Q: The target is the DpnD/PcfM-like protein from Lachnospira multipara: MKPEEFINEDEEYIIPVTWEVYSTIKVKGAKNLQDAIEYAKTHIDDIPLGNGEYIDGSYKIEINNDDEAIAAQDYADIGGVVIYTNPYREYALEVKVNGEFDRQIDIFVSAEEAEEAAKEISLKPNETIDIVCIEYDENMHELSSESIY

The starting nanobody, numbered sequentially, is: QVQLQESGGGLVQAGGSLRLSCAASGGTFSNYATAWFRQAPGKAREFAAGISPGGRRTDYEDSVKGRFTISRDNAKNTMYLQMNSLKPEDTAVYYCAALKKLPRPGLWGVEDFDYWGKGTQVTVSS

Here is the predicted structure of the unmutated complex.
């Protein structure tokens, strides 16, 4: 399976990333600077590392091939940031009664999925289907709303 | 009109789990987006988790993401909240709520919901 064929039903994709941070430690008990440097070098595994400041240019997406991209979708959530595409689109499948909004069946990430779901709906004589493409900006303000069915 | 009733609350130790249920009557549950809100003593009622009418989109408040899972079974007219890794700060009255149309992503406000349950108490002891 190639990444362009992978469609997650949750509309979220996990992208592993790394970055480097800079920090300092303070060594007490050393006889001089050289002794402190040697202590830090020889006790790397014993030194607790806290937060640090981001090193410019160190950001890296940790995907080297298609198999890694797909496998990453099973990674445990470790508190990563959720970002939305800009614009963010969703497709609302709705039913109208006598031309007026009655109910929303669900929200889809693609027109194709909404259209397939629409085929499964049993309609009463005064009911019609609508699929609405809603676009949002980066602050989740609606940019547009357009019927596509 | 749809009527909502929560159940499954109780006393649990920190680190434990609870599963809340919200049963709907007097209407068709699948016509509604639904959510769980919670209200801690002395605080405003706040959004915890929400789910679209068909269950395809879920949203969570940041402090519960990864620990809480919202779900629904429209055939049973029931919504659930699975709460894992519970903390004392999760102590609150939990309310089930419903509205006919999903709010914008990330904007699940108390003022947008038309129908509410009576709430169920969740108490997490340390």
């Amino acid at each position: 399976m190639k990444p362009e064929e992978f469609i997650n039903e949750d509309e979220e994709y996990i992208i592993p990333v790394t970055w480097e941070v800079y920090s300092t430690i303070k060594v007490k008990g050393a006889k001089n600077l050289q002794d402190a440097i040697e202590y830090a070098k020889t006790h790397i595994d014993d030194i607790p590392l806290g937060n640090g400041e981001y090193i410019d240019g160190s950001y890296k997406i940790e995907i080297n091939n298609d198999d890694e991209a797909i496998a990453a979708q099973d990674y445990a959530d470790i508190g990563g940031v959720v970002i939305y595409t800009n614009p963010y689109r969703e497709y609302a499948l709705e039913v109208k009664v006598n031309g007026e909004f009655d109910r929303q069946i669900d929200i889809f990430v693609s027109a194709e999925e909404a259209e397939e779901a629409a085929k499964e709906i049993s309609l009463k004589p005064n009911e019609t289907i609508d699929i609405v493409c809603i676009e949002y900006d980066e602050n989740m303000h609606e940019l547009s709303s357009e019927s596509i069915y | 009109q749809v009527q909502l009733q929560e159940s499954g609350g109780g006393l649990v130790q920190a680190g434990g789990s609870l599963r809340l249920s919200c049963a709907a009557s007097g209407g068709t549950f699948s016509n509604y987006a639904t959510a769980w809100f919670r209200q801690a003593p002395g605080k405003a009622r706040e959004f915890a988790a929400g789910i679209s009418p068909g269950g395809r989109r879920t949203d969570y408040e940041d402090s519960v993401k990864g620990r809480f899972t919202i779900s629904r079974d429209n055939a049973k007219n029931t919504m659930y909240l699975q709460m894992n890794s519970l903390k004392p700060e999760d102590t609150a009255v939990y309310y089930c709520a419903a509205l006919k149309k999903l709010p914008r992503p990330g904007l699940w406000g108390v003022e947008d919901f038309d129908y509410w349950g009576k709430g169920t108490q969740v108490t997490v002891s340390s």

A: All structures and binding outcomes here are computed predictions, not laboratory measurements.

Q: The first candidate swaps R57M in the binder's CDR2, where the arginine forms a salt bridge with target E90. What happens?

A: The modelled interface deteriorates sharply, and no reliable pose emerges. Methionine is uncharged, so leaving E90 without a partner is the likely cost. The starting design remains the reference.

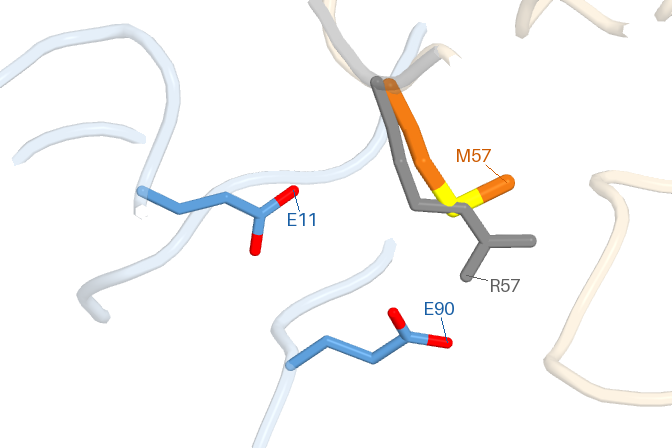
R57M overlaid on the earlier pose near target E11 and E90, with the old side chain gray, the new one orange and target residues blue. These views use one predicted model apiece and draw its polar contacts as dashes; the text goes by what most predictions agree on, which may be fewer bonds.

Q: What about G55D+K101Q? G55's backbone hydrogen-bonds to target D106, while K101 in CDR3 pairs with target E94 and rests against target F101.

A: Again the modelled interface deteriorates badly, with no dependable pose. Aspartate may repel D106, and glutamine gives up a charge pair; either could be responsible.

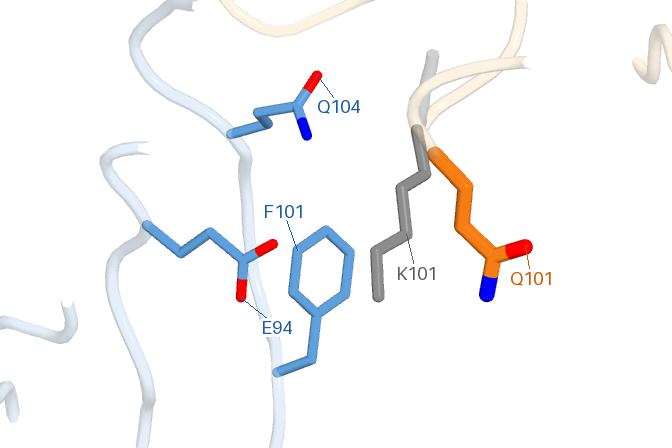
K101Q on the earlier pose, with target E94, F101 and Q104.

Q: And R57M+L102R? R57 pairs with target E90. L102, in CDR3, lies against target I107 and hydrogen-bonds through its backbone to target Q104.

A: The modelled interface improves, making this the reference. R102 keeps leucine's contacts and takes over the E90 salt bridge, while M57 settles against target I107 and V109. Since R57M alone is harmful, R102 apparently supplies the missing charge, freeing position 57 for hydrophobic packing.

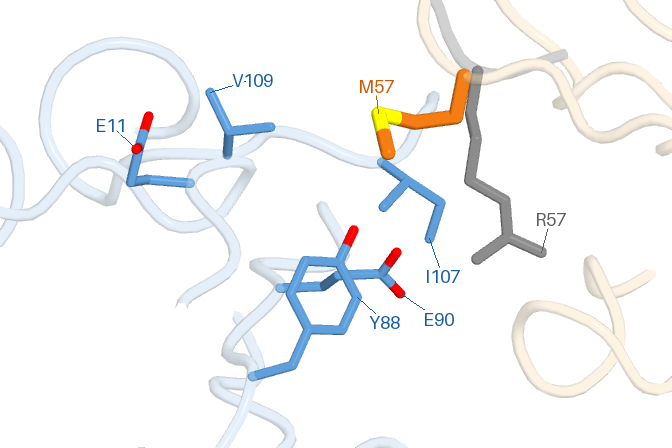
R57M with target Y88, E90, I107 and V109.

Q: Next is K100R+L107I, both in CDR3. K100 only grazes target F101, D102 and Q104, and L107 has no lasting contact.

A: Conservative as the swaps look, the modelled interface deteriorates severely and the pose becomes uncertain. The contacts don't explain it, though a change in loop shape might.

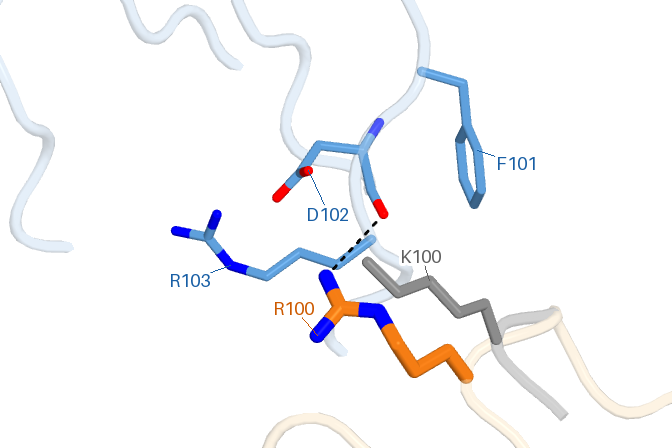
K100R with target F101, D102 and R103.

Q: How does R56Y+M57I fare? R56 lies along target D106 and F108, its backbone bonded to D106, and M57 covers target I107 and V109.

A: There is a large deterioration in the modelled interface, with no trustworthy pose. A bulky ring and a branched side chain may fit this strand less well than the flexible originals, and tyrosine removes a positive charge near an acidic surface.

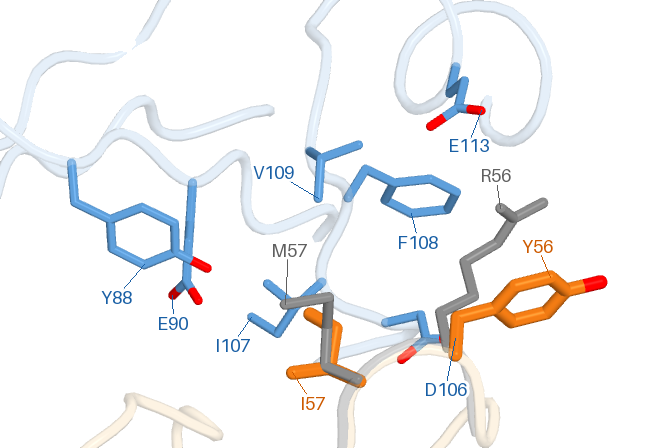
R56Y+M57I on the earlier pose, with target D106, I107, F108 and V109.

Q: What does N31A do in CDR1, where the asparagine leans on target R103?

A: This swap alone makes the modelled interface deteriorate steeply, leaving the pose unresolved. Alanine is probably too short and nonpolar to engage that arginine.

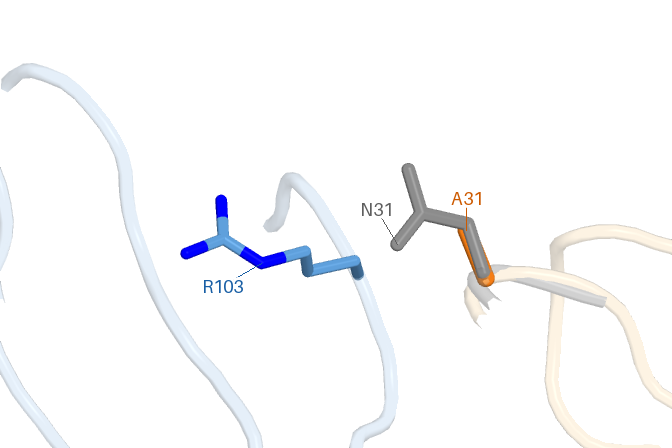
N31A on the earlier pose, beside target R103.

Q: And L107F, where the leucine makes no steady contact with the target?

A: The modelled interface improves, and the candidate becomes the reference. F107 reaches target M140, and binder R104 gains a hydrogen bond to that residue's backbone. The larger ring plausibly helps seat CDR3 against this target loop.

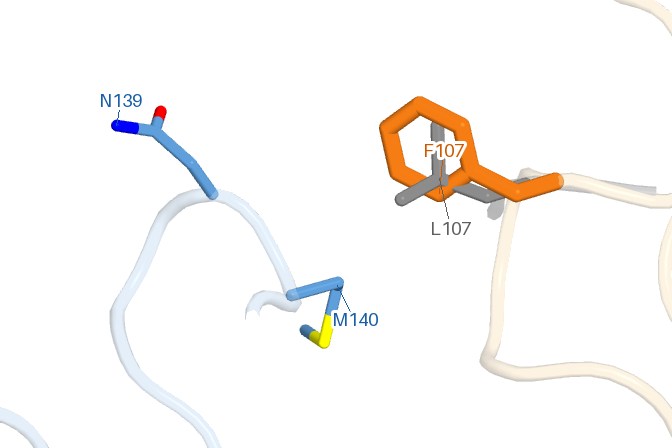
L107F with target N139 and M140.

Q: Now P53N+R102L. P53 in CDR2 sits against target Q104; R102 contacts target E90, Q104 and I107.

A: The modelled interface deteriorates greatly. N53 bonds to the backbone of target Q104 and touches target I105, but binder G54 and R56 lose their backbone hydrogen bonds to target I105 and D106. L102 keeps the Q104 and I107 contacts without the E90 salt bridge. Both a disturbed CDR2 and the lost charge may contribute.

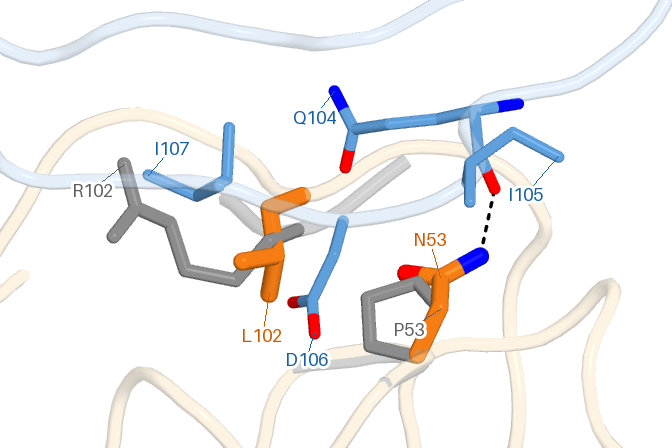
P53N+R102L with the old binder laid onto the new pose, showing target Q104, I105, D106 and I107.

Q: What of R104S in CDR3? The arginine rests on target Y136 and bonds to the backbone of target M140.

A: The modelled interface is essentially unchanged, so the reference keeps R104. Serine still touches Y136, and binder F107 picks up target H141. The M140 hydrogen bond seems dispensable, or is offset by that new contact.

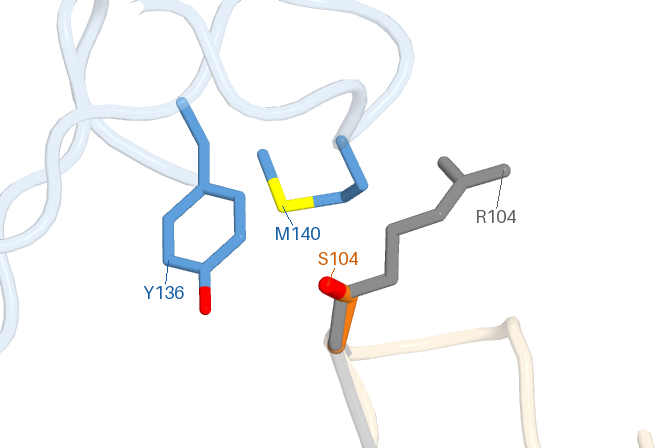
R104S with the old binder laid onto the new pose, near target Y136 and M140.

Q: Consider S30Q+K101G. S30 in CDR1 just brushes target Q104, and K101 engages target E94 and F101.

A: A major deterioration of the modelled interface follows, without a credible pose. Glycine removes lysine's charge and packing and may loosen the loop, although Q30 could share the blame.

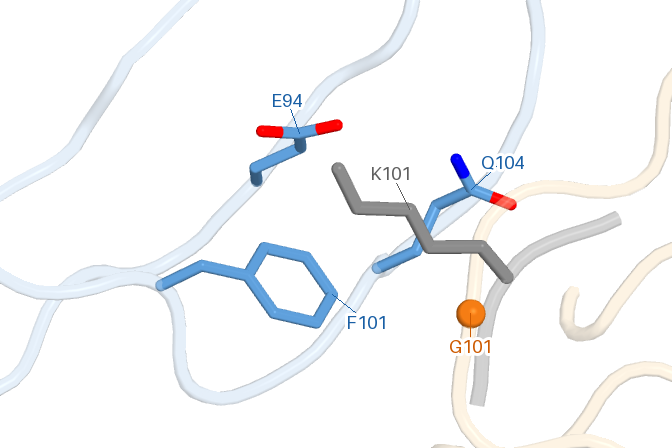
K101G on the earlier pose, with target E94, F101 and Q104.

Q: How about G54L+P105T? G54's backbone bonds to target I105 and D106, and P105 in CDR3 nestles against target Y136 and M140.

A: The modelled interface deteriorates heavily, and no pose is convincing. Leucine may crowd the close backbone pairing, while threonine lacks proline's rigid ring. Their effects can't be separated.

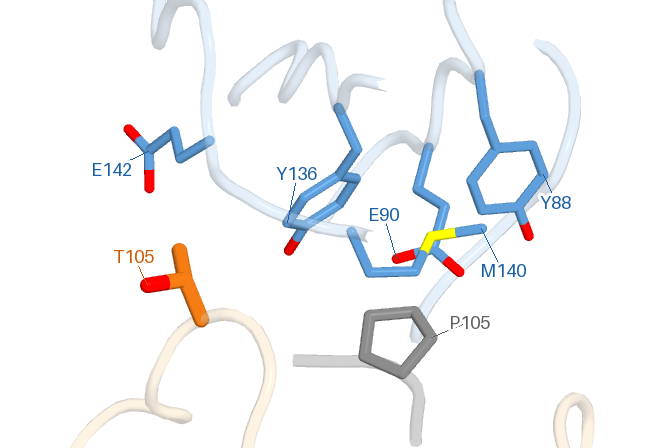
P105T on the earlier pose, with target Y136, M140 and E142.

Q: And K100E+P105L? In the current reference, K100 bonds to the backbone of target D102, and P105 meets target Y136 and M140.

A: Here the modelled interface deteriorates by a wide margin. L105 adds target Y88 and E90 to its contacts, and binder R104 trades its M140 bond for target I134 and a salt bridge with target E142. E100, however, loses steady contact. Reversing a charge near acidic D102, or shifting the loop, may outweigh the added packing.

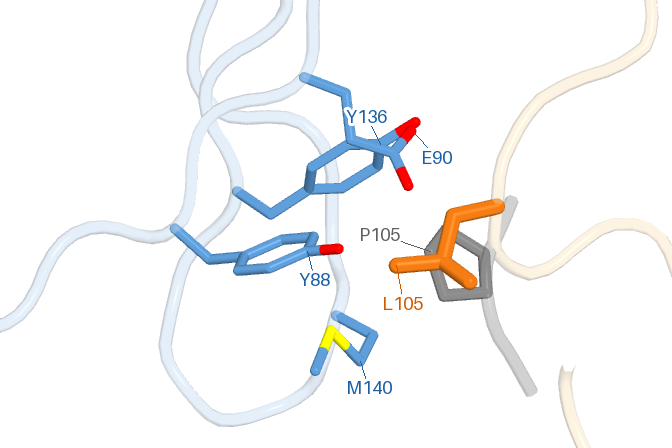
P105L with target Y88, E90, Y136 and M140.

Q: What follows from R102P+R104P? R102 engages target E90, Q104 and I107, and R104 engages target Y136 and M140.

A: The modelled interface deteriorates drastically, with no settled pose. Proline cannot form the E90 salt bridge or donate a backbone hydrogen bond, and the added rings may distort CDR3.

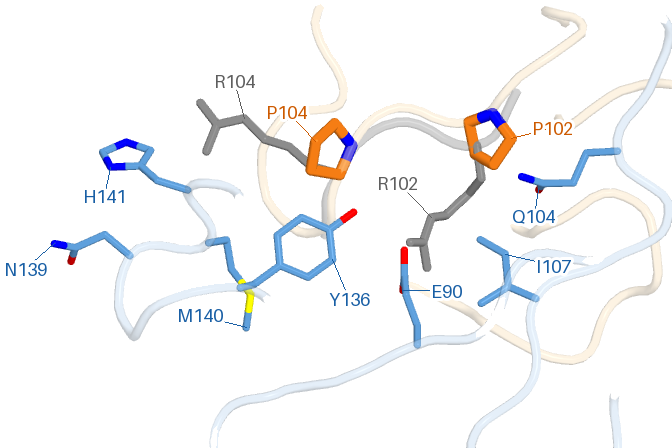
R102P+R104P with target E90, Q104, I107, Y136 and M140.

Q: Take S30G+N31R, where S30 is only marginally near target Q104 and N31 contacts target R103.

A: That brings a sharp deterioration in the modelled interface and leaves the placement unclear. R31 would face another arginine, so repulsion is plausible, but G30 may also slacken CDR1.

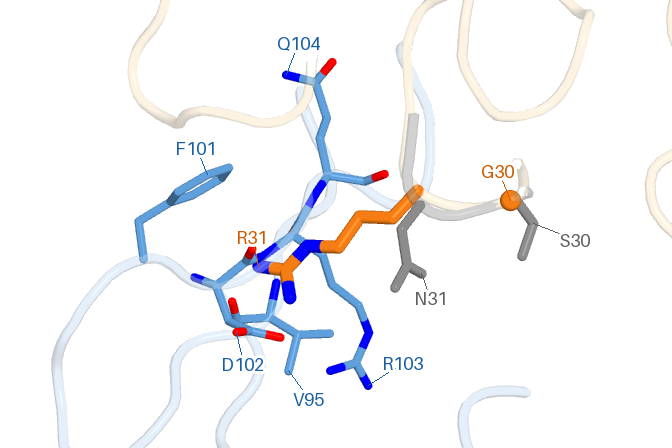
S30G+N31R on the earlier pose, with target D102, R103 and Q104.

Q: What about P105I alone, replacing the proline against target Y136 and M140?

A: The modelled interface deteriorates strongly, and no reliable pose is found. Isoleucine is hydrophobic too, so proline's shape and backbone restraint probably matter, consistent with the threonine and leucine candidates.

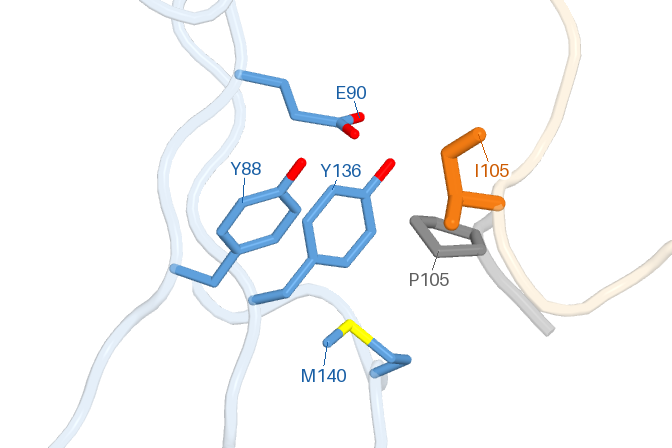
P105I on the earlier pose, with target Y88, E90, Y136 and M140.

Q: And N31E+F107H? N31 contacts target R103, and F107 rests on target M140.

A: The modelled interface improves, giving a new reference. E31 keeps the R103 contact despite sitting near the like charge of target D102, while H107 only skims target N139, M140 and H141. Glutamate may complement the arginine, but no salt bridge appears, and neither swap can be credited alone.

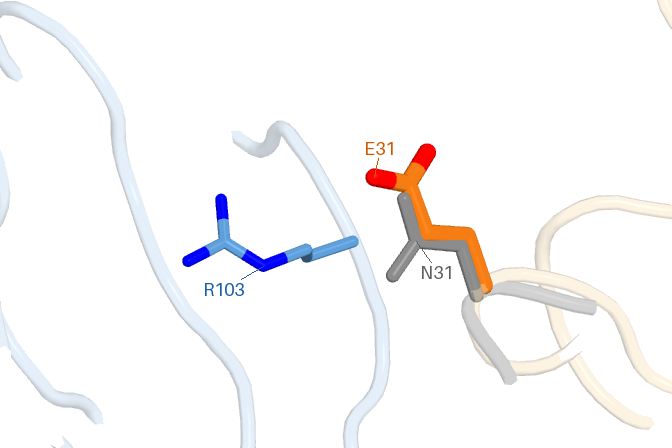
N31E beside target R103.

Q: Which design is best overall?

A: That one, carrying N31E+R57M+L102R+L107H. Its modelled interface is confidently predicted and greatly improved over the start: QVQLQESGGGLVQAGGSLRLSCAASGGTFSEYATAWFRQAPGKAREFAAGISPGGRMTDYEDSVKGRFTISRDNAKNTMYLQMNSLKPEDTAVYYCAALKKRPRPGHWGVEDFDYWGKGTQVTVSS

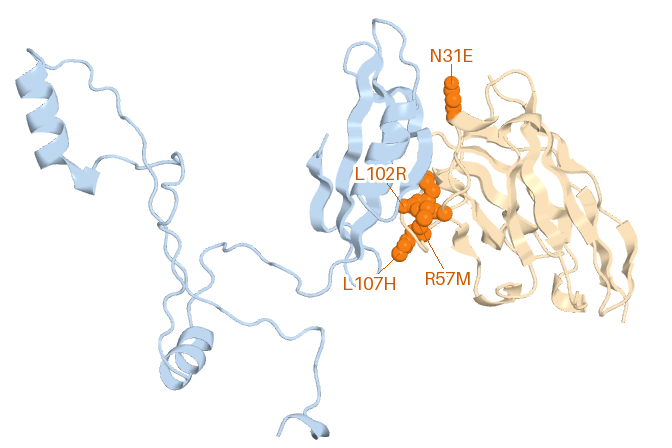
The final complex, with the target pale blue, the binder pale orange and changed side chains as orange spheres.

Q: What does this target want from a binder?

A: The predictions favor a CDR2 that follows the target strand from Q104 to F108. Binder S52, G54, G55 and R56 hydrogen-bond to target D106, G54 also pairs with the backbone of target I105, and P53 rests on target Q104. Bulk or negative charge at those glycines looks risky, though both were changed only alongside other swaps.

They also favor a positive partner for target E90. With arginine at binder position 102 in that role, methionine at 57 can cover target I107 and V109. Lysines at binder 100 and 101 suit target D102's backbone and target F101, although the E94 salt bridge is absent from the final model. Proline at binder 105 is preferred against target Y136 and M140, while 104 tolerates serine and 107 does well with an aromatic ring. Facing target R103, binder 31 suits asparagine or glutamate.

The predictions argue against leaving E90 unpaired, replacing P105, introducing prolines at 102 and 104 together, or putting alanine, and probably arginine, at 31.